The target is acyl-coenzyme A thioesterase 13 from the legume family, Fabaceae. The site spans an exposed strand edge and the neighboring helices and loops, and the binder is a 65-residue miniprotein.

Target sequence: MEDPSLQRVQRRITKLSDGEVEHEIEAVTAKGIRLLQARNGFLLCSYIVHDTVLDENGNWQPGAIATMIDIIGSLAVHSVTPKFNVSVDFTMSFYSTAKVQEEVEIEAKVVGQKGKLTSVIVDIRKKNNGEIIAMGKQWMSSTNVNSSRNQASKL

Starting binder: MILLTIFITRDKDKNIITVRIKSFPDKKLKKKARKFIFKLVSKSYELKDDYKIEILKDGNLIIKK

All structures and effects on binding here are computed from a model of the interface, and none is measured. Every mutation is in the binder. Each mutant is built from and compared with the reference, the best design so far, which changes only where stated.

## E46I

Can isoleucine replace the binder's loop residue Glu46, which rests against target Phe84 and Val86? Predicted affinity is far lower, and the model cannot place the mutant reliably. With no trustworthy contacts to inspect, the cause is uncertain, though a side chain that branches next to the backbone may suit this loop poorly.

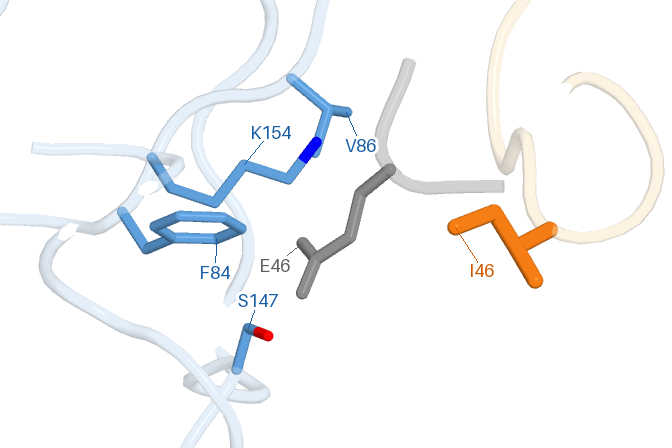
E46I, with the mutant laid onto the earlier pose near target Phe84 and Val86; the old side chain is gray, the new one orange and target residues blue. Each close-up shows one of several predicted models, with close polar atoms joined by dashes; the description keeps to bonds found in a majority of the models.

## K43W

What does tryptophan do in place of Lys43, a binder helix residue that forms salt bridges with target Glu26 and Asp70? The mutant is predicted to bind more weakly. The pose shifts, with Trp43 lying against target Ile25, Gln61 and Gly63 and hydrogen bonding to Thr29. The binder's strand loses contacts with target Val88, Phe90 and Phe94, so accommodating the bulky ring probably costs more than it gains.

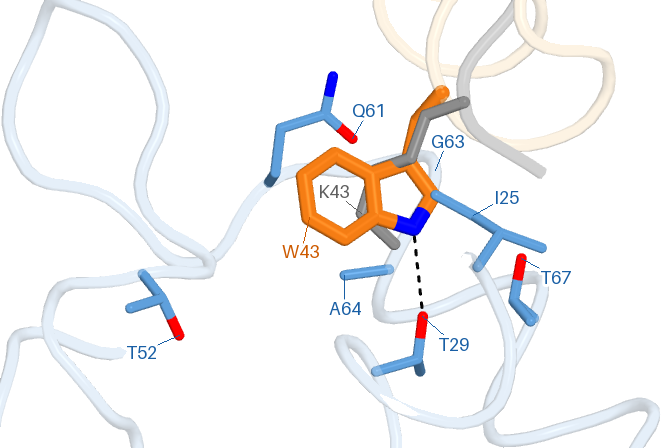
K43W, with the old binder laid onto the new pose, near target Ile25, Thr29 and Gln61.

## F7P

How does proline fare at Phe7, which sits in the binder's pairing strand against target Thr91? Predicted binding is sharply reduced, and no dependable pose emerges. Proline lacks a backbone NH and restricts the chain's shape, so it probably distorts the strand that lines up with the target's.

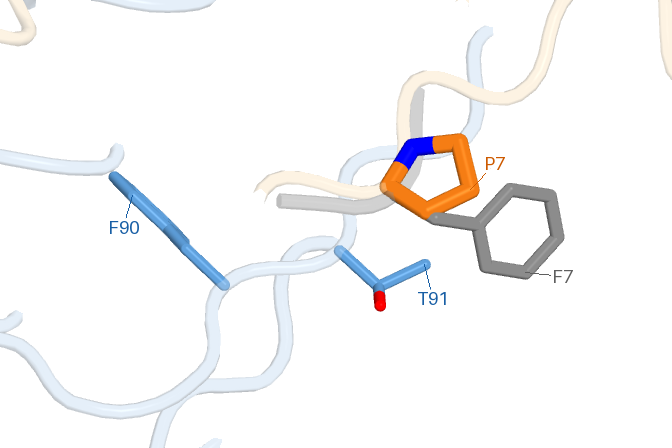
F7P beside target Phe90 and Thr91.

## A33D

What follows when Ala33, a binder helix residue with no steady target contact, becomes aspartate? Predicted affinity is much higher, and this mutant becomes the reference. Asp33 hydrogen bonds to target Gln61 and the backbone of Gly63, and nestles against Pro62 and Gly63. These last two begin a target helix, where free backbone NH groups welcome a carboxylate, which plausibly explains the gain. Contacts also shift elsewhere: binder Leu4 reaches target Pro62, while binder Lys32 loses its salt bridge to target Glu56.

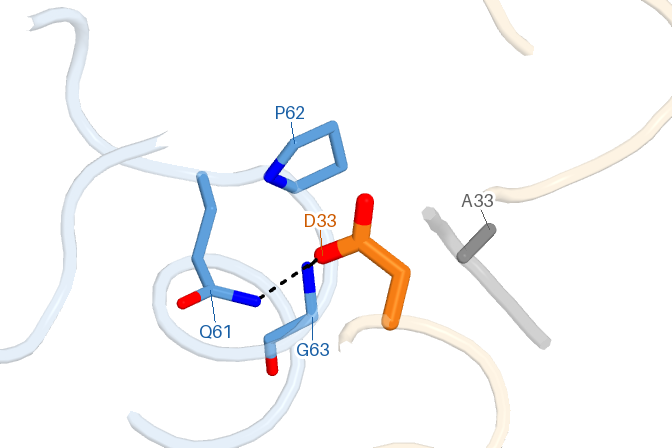
A33D, with the old binder laid onto the new pose, beside target Gln61, Pro62 and Gly63.

## I2V, T5E and F36K

What happens when the binder's strand region and helix change together? Ile2 only grazes target Phe94, Thr5 grazes Met92 and Ser93, and Phe36 lies across Ile25, Gln61, Gly63 and Ala64. The combination is predicted to weaken binding. Val2 meets target Tyr95 and Glu5 hydrogen bonds to Ser93, but Lys36 misses Ala64. Losing the aromatic ring is a possible cause, though this mutant cannot separate the mutations.

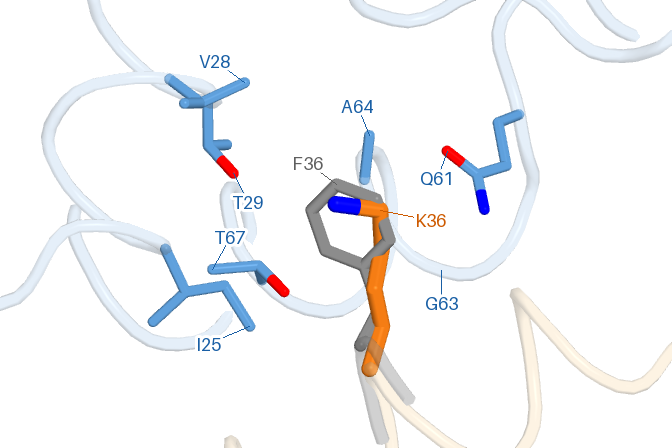
F36K near target Ile25, Gln61, Gly63 and Ala64.

## F36K

What does lysine alone do at Phe36, whose ring covers target Ile25, Gln61, Gly63 and Ala64? The mutant is predicted to bind far more weakly. Lys36 keeps these neighbors except Ala64. A flexible, charged chain probably covers this largely nonpolar patch less well than a flat ring.

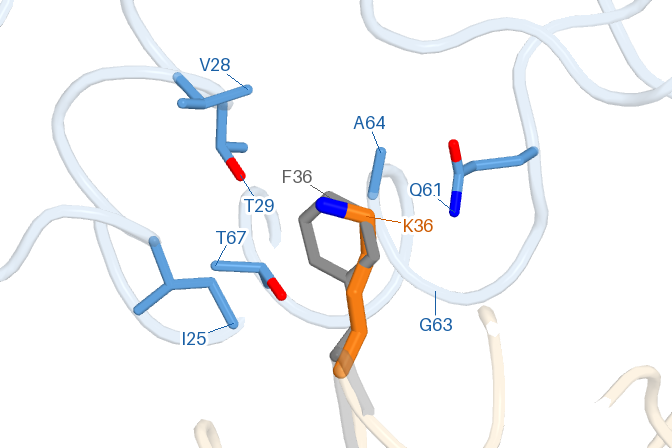
F36K on its own, with target Ile25, Gln61, Gly63 and Ala64.

## I2E, I8T and S44A

How does the binder respond to changes at Ile2, marginally near target Phe94, at Ile8, paired with and resting on Phe90, and at Ser44, hydrogen bonded to Asp70 and Ser87? Predicted binding drops steeply. Glu2 makes little contact, Thr8 keeps the pairing with target Phe90, and Ala44 keeps the backbone bonds to Ser87 but loses Asp70. Binder Asp33 also slips from target Pro62 and Gly63. The missing hydrogen bonds or the smaller, more polar residue at position 8 could be responsible.

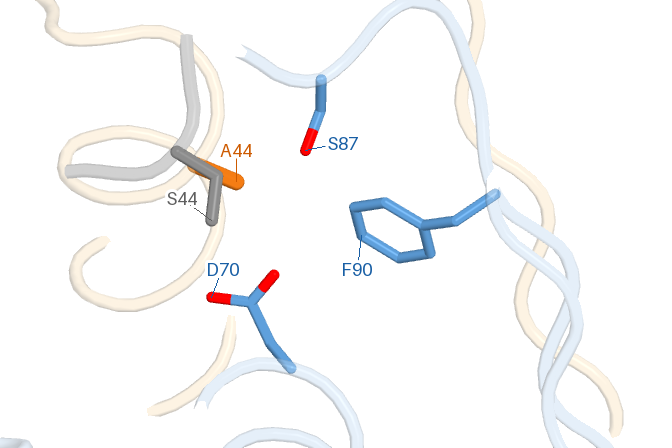
S44A beside target Asp70, Ser87 and Phe90.

## T9K

Does lysine make a difference at Thr9, a binder strand residue that just brushes target Val88 and Asp89? Predicted binding is essentially unchanged. Lys9 is just as peripheral and forms no salt bridge here, despite the nearby acid.

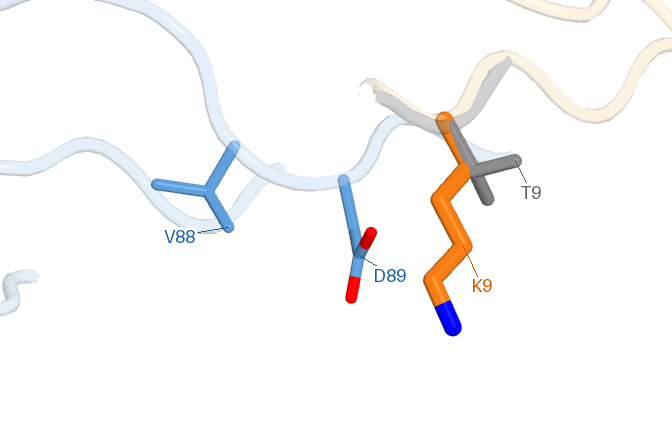
T9K near target Val88 and Asp89.

## L4V, Y45F and E46Y

What comes of mutating both ends of the binder's contact surface? Leu4 lies against target Pro62 and Phe94, Tyr45 rests on Ser87 and Val88 and hydrogen bonds to the Val88 backbone, and Glu46 touches Phe84 and Val86. Predicted affinity is much lower. Val4 keeps only its backbone pairing, Phe45 spreads onto target Asp89 and Phe90 but lacks the hydrogen bond, and Tyr46 keeps the same neighbors. Binder Asp33 also loses its bond to target Gln61. Any of these losses may contribute.

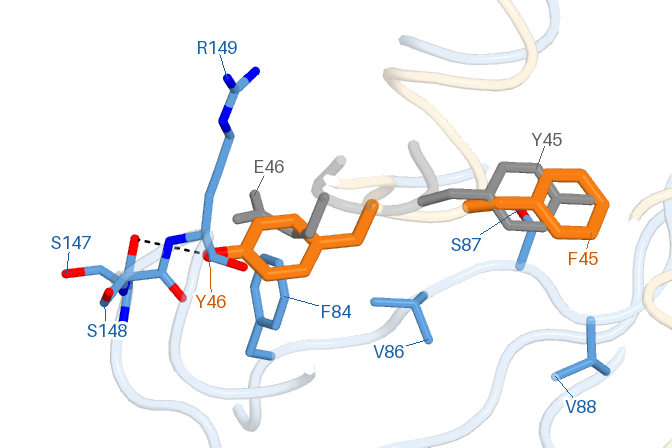
E46Y and Y45F near target Phe84, Val86, Ser87 and Val88.

## F36E

How does an acid behave in place of the binder's Phe36, over target Ile25, Gln61, Gly63 and Ala64? It is predicted to weaken binding greatly. Glu36 touches only Gly63, and nearby binder Asp33 loses its hydrogen bonds to the target. Since either charge does badly at position 36, the patch seems to need a nonpolar cover.

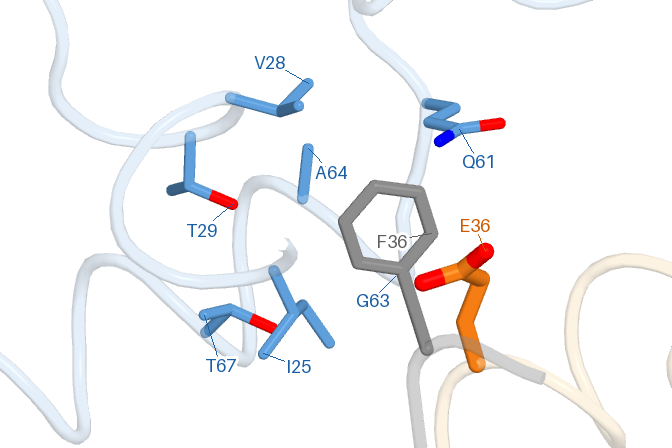
F36E with target Ile25, Gln61, Gly63 and Ala64.

## K32D

Can aspartate stand in for Lys32, which reaches from the binder's helix to hydrogen bond with target Gln61 and the Leu54 backbone? Predicted binding is greatly reduced. Asp32 loses both bonds and hardly reaches Gln61. A short carboxylate cannot donate a hydrogen bond to a backbone carbonyl, which is the likely problem.

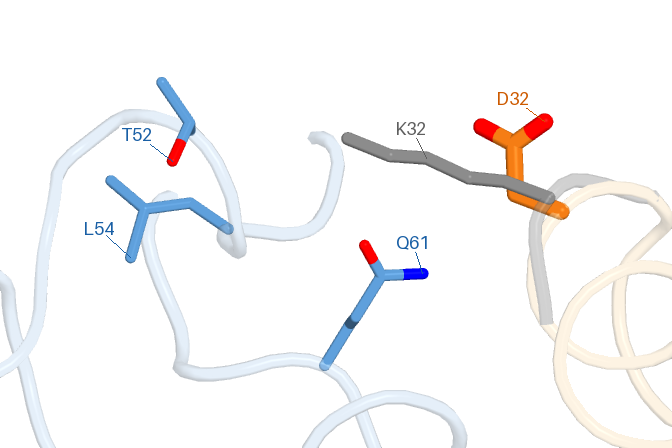
K32D near target Thr52, Leu54 and Gln61.

## E46L

What about leucine at the binder's Glu46, against target Phe84 and Val86? Predicted affinity stays about level, and Leu46 touches the same residues. The charge therefore looks dispensable. The contrast with isoleucine may reflect where the side chain branches, although the contacts do not establish this.

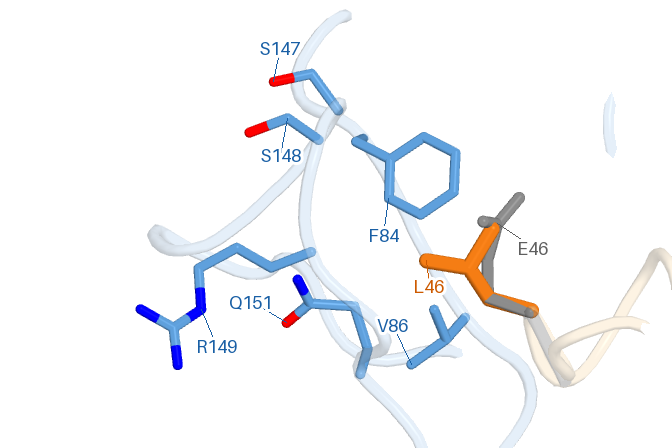
E46L beside target Phe84 and Val86.

## T5E, T9K and S44R

What is the effect of introducing charges at Thr5, lightly touching target Met92 and Ser93, at Thr9, near Val88 and Asp89, and at Ser44, bonded to Asp70 and Ser87? The mutant is predicted to bind more tightly and becomes the reference, carrying all three mutations forward with A33D.

Glu5 stays peripheral, while Lys9 now forms a salt bridge with target Asp89. Arg44 forms a salt bridge with target Asp70, hydrogen bonds to Ser74, lies against Met140 and keeps a backbone bond to Ser87. Arginine's reach and charge make it a plausible contributor, especially as T9K alone changed little, but S44R is never tested separately.

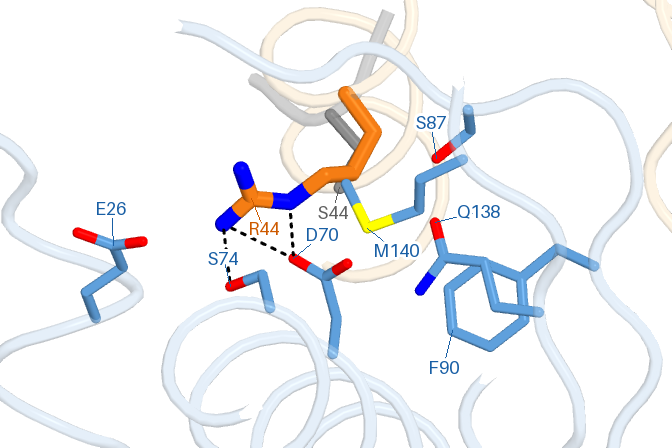
S44R among target Asp70, Ser74, Ser87 and Met140.

## K32E

How does glutamate, the longer acid, fare at the binder's Lys32, which bonds to the target's Leu54 backbone and leans on Gln61? Predicted affinity is lower. Glu32 loses the bond and only skims Gln61, and the salt bridge between binder Lys9 and target Asp89 disappears. Extra length apparently cannot replace a hydrogen bond donor.

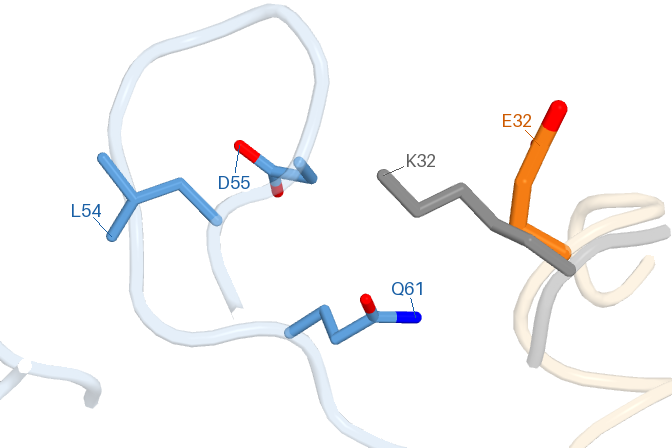
K32E near target Leu54, Asp55 and Gln61.

## L40I

Does branching matter at Leu40, where the binder's helix meets target Ala66, Asp70 and Phe90? Predicted binding is much the same. Ile40 keeps these contacts and adds target Thr67, while binder Lys9 loses its salt bridge. Either isomer seems to supply enough nonpolar bulk.

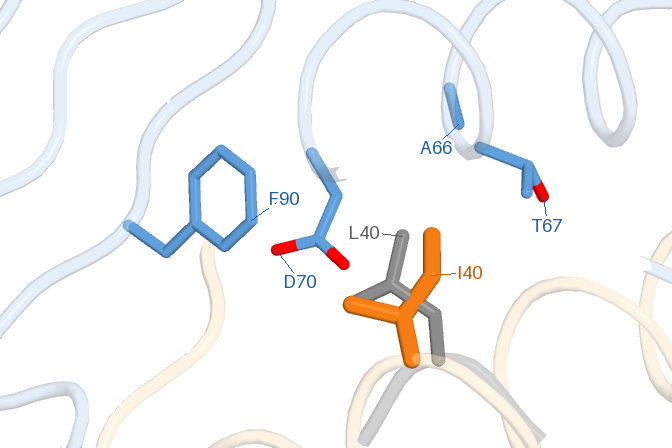
L40I among target Ala66, Thr67, Asp70 and Phe90.

## R10V, K32Y and K43S

What happens when these basic binder residues become neutral? Arg10 grazes target Val88, Lys32 engages Leu54 and Gln61, and Lys43 pairs with Glu26 while sitting near the like-charged Arg12. The mutant is predicted to bind much more weakly. Val10 stays marginal, Tyr32 bonds to target Gln61 but not Leu54, and Ser43 loses Glu26. Binder Asp33 also loses its bond to target Gln61. Disruption around that loop may matter, but no single mutation can be blamed.

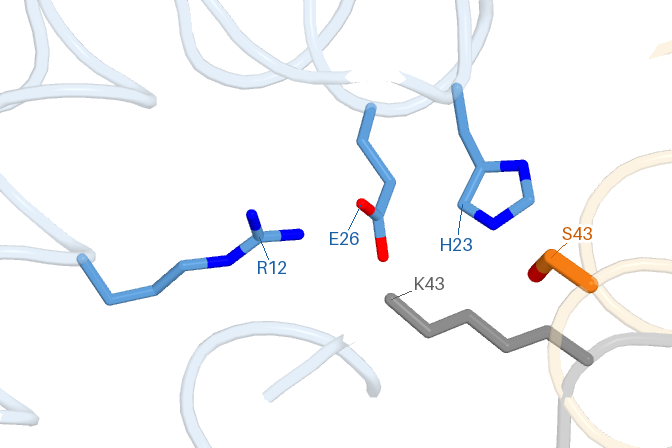
K43S near target Arg12, His23 and Glu26.

## F7T, F36K and K39S

How does the binder fare with changes at Phe7, on target Thr91, at Phe36, on the patch from Ile25 to Gly63 and Ala64, and at Lys39, also on Ile25? Predicted affinity falls a long way. Thr7 and Ser39 make only faint contact, and Lys36 misses target Ile25. F36K alone was enough for a large predicted loss earlier, so the other mutations' effects remain unclear.

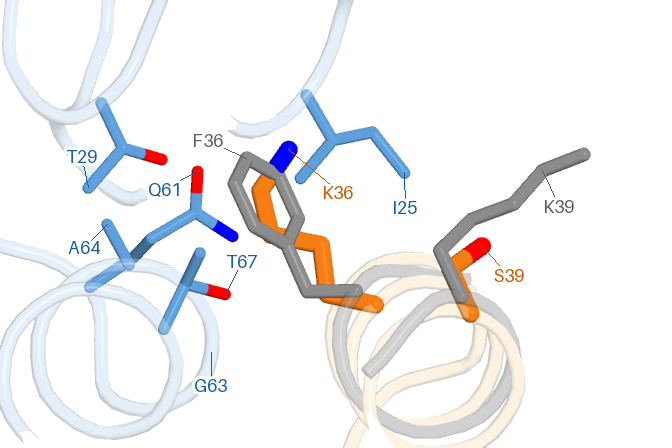
F36K and K39S near target Ile25, Gln61, Gly63 and Ala64.

## F36K with Arg44 present

What does F36K do in the current reference, where the binder's Phe36 still covers target Ile25, Gln61, Gly63 and Ala64? Predicted binding is again strongly reduced. Lys36 reaches all the same residues, although binder Lys9 loses its salt bridge to target Asp89. The contacts alone explain little, which suggests that the ring's shape and nonpolar character are what count.

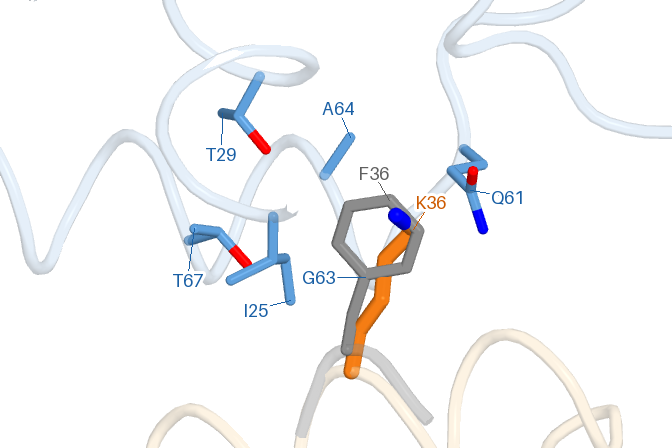
F36K in this background, beside target Ile25, Gln61, Gly63 and Ala64.

## K43Y

Can tyrosine take over from the binder's Lys43, salt bridged to target Glu26 and close to Arg12? Predicted affinity is about unchanged, so the reference stays. Tyr43 hydrogen bonds to target Glu26, touches His23, Ile25 and Arg149, and removes the like-charge pairing with Arg12. These gains may offset the lost salt bridge. Unlike tryptophan earlier, tyrosine stays with Glu26.

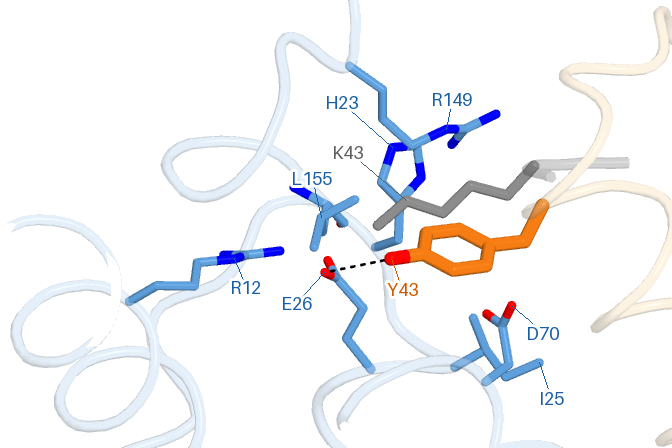
K43Y among target Arg12, His23, Ile25, Glu26 and Arg149.

## What this target wants

The best design carries T5E, T9K, A33D and S44R. Its modelled interface is confident, and its predicted affinity is far higher than that of the starting binder.

Final binder: MILLEIFIKRDKDKNIITVRIKSFPDKKLKKKDRKFIFKLVSKRYELKDDYKIEILKDGNLIIKK

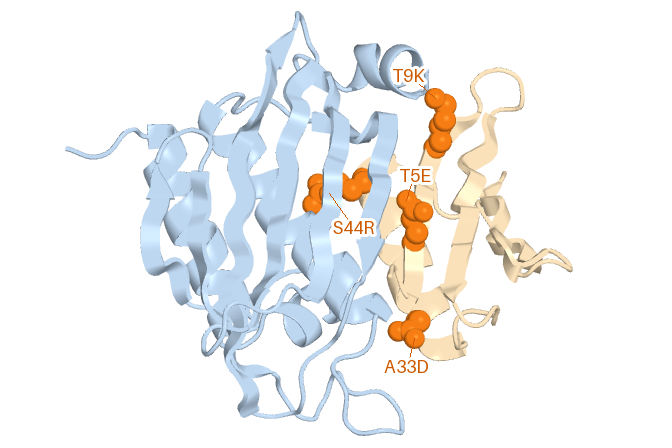
The final complex, with the target in pale blue, the binder in pale orange and side chains that differ from the start as orange spheres.

The predictions favor a regular binder strand pairing with target Phe90, Met92 and Phe94, with nonpolar Leu4, Ile6 and Ile8 resting on them. On the binder's helix, the clearest preferences are aspartate at 33 for target Gln61 and Gly63, phenylalanine at 36 for the patch around Ile25 and Ala64, and lysine at 32 for the Leu54 backbone. Arginine at 44, facing target Asp70, is favored as part of a combination, while Tyr45 provides a hydrogen bond whose worth is not isolated.

Other binder positions allow some choice: leucine or isoleucine at 40, lysine or tyrosine at 43, glutamate or leucine at 46, and threonine or lysine at 9. The predictions argue against proline at 7, acids at 32, either charge at 36, tryptophan at 43 and isoleucine at 46.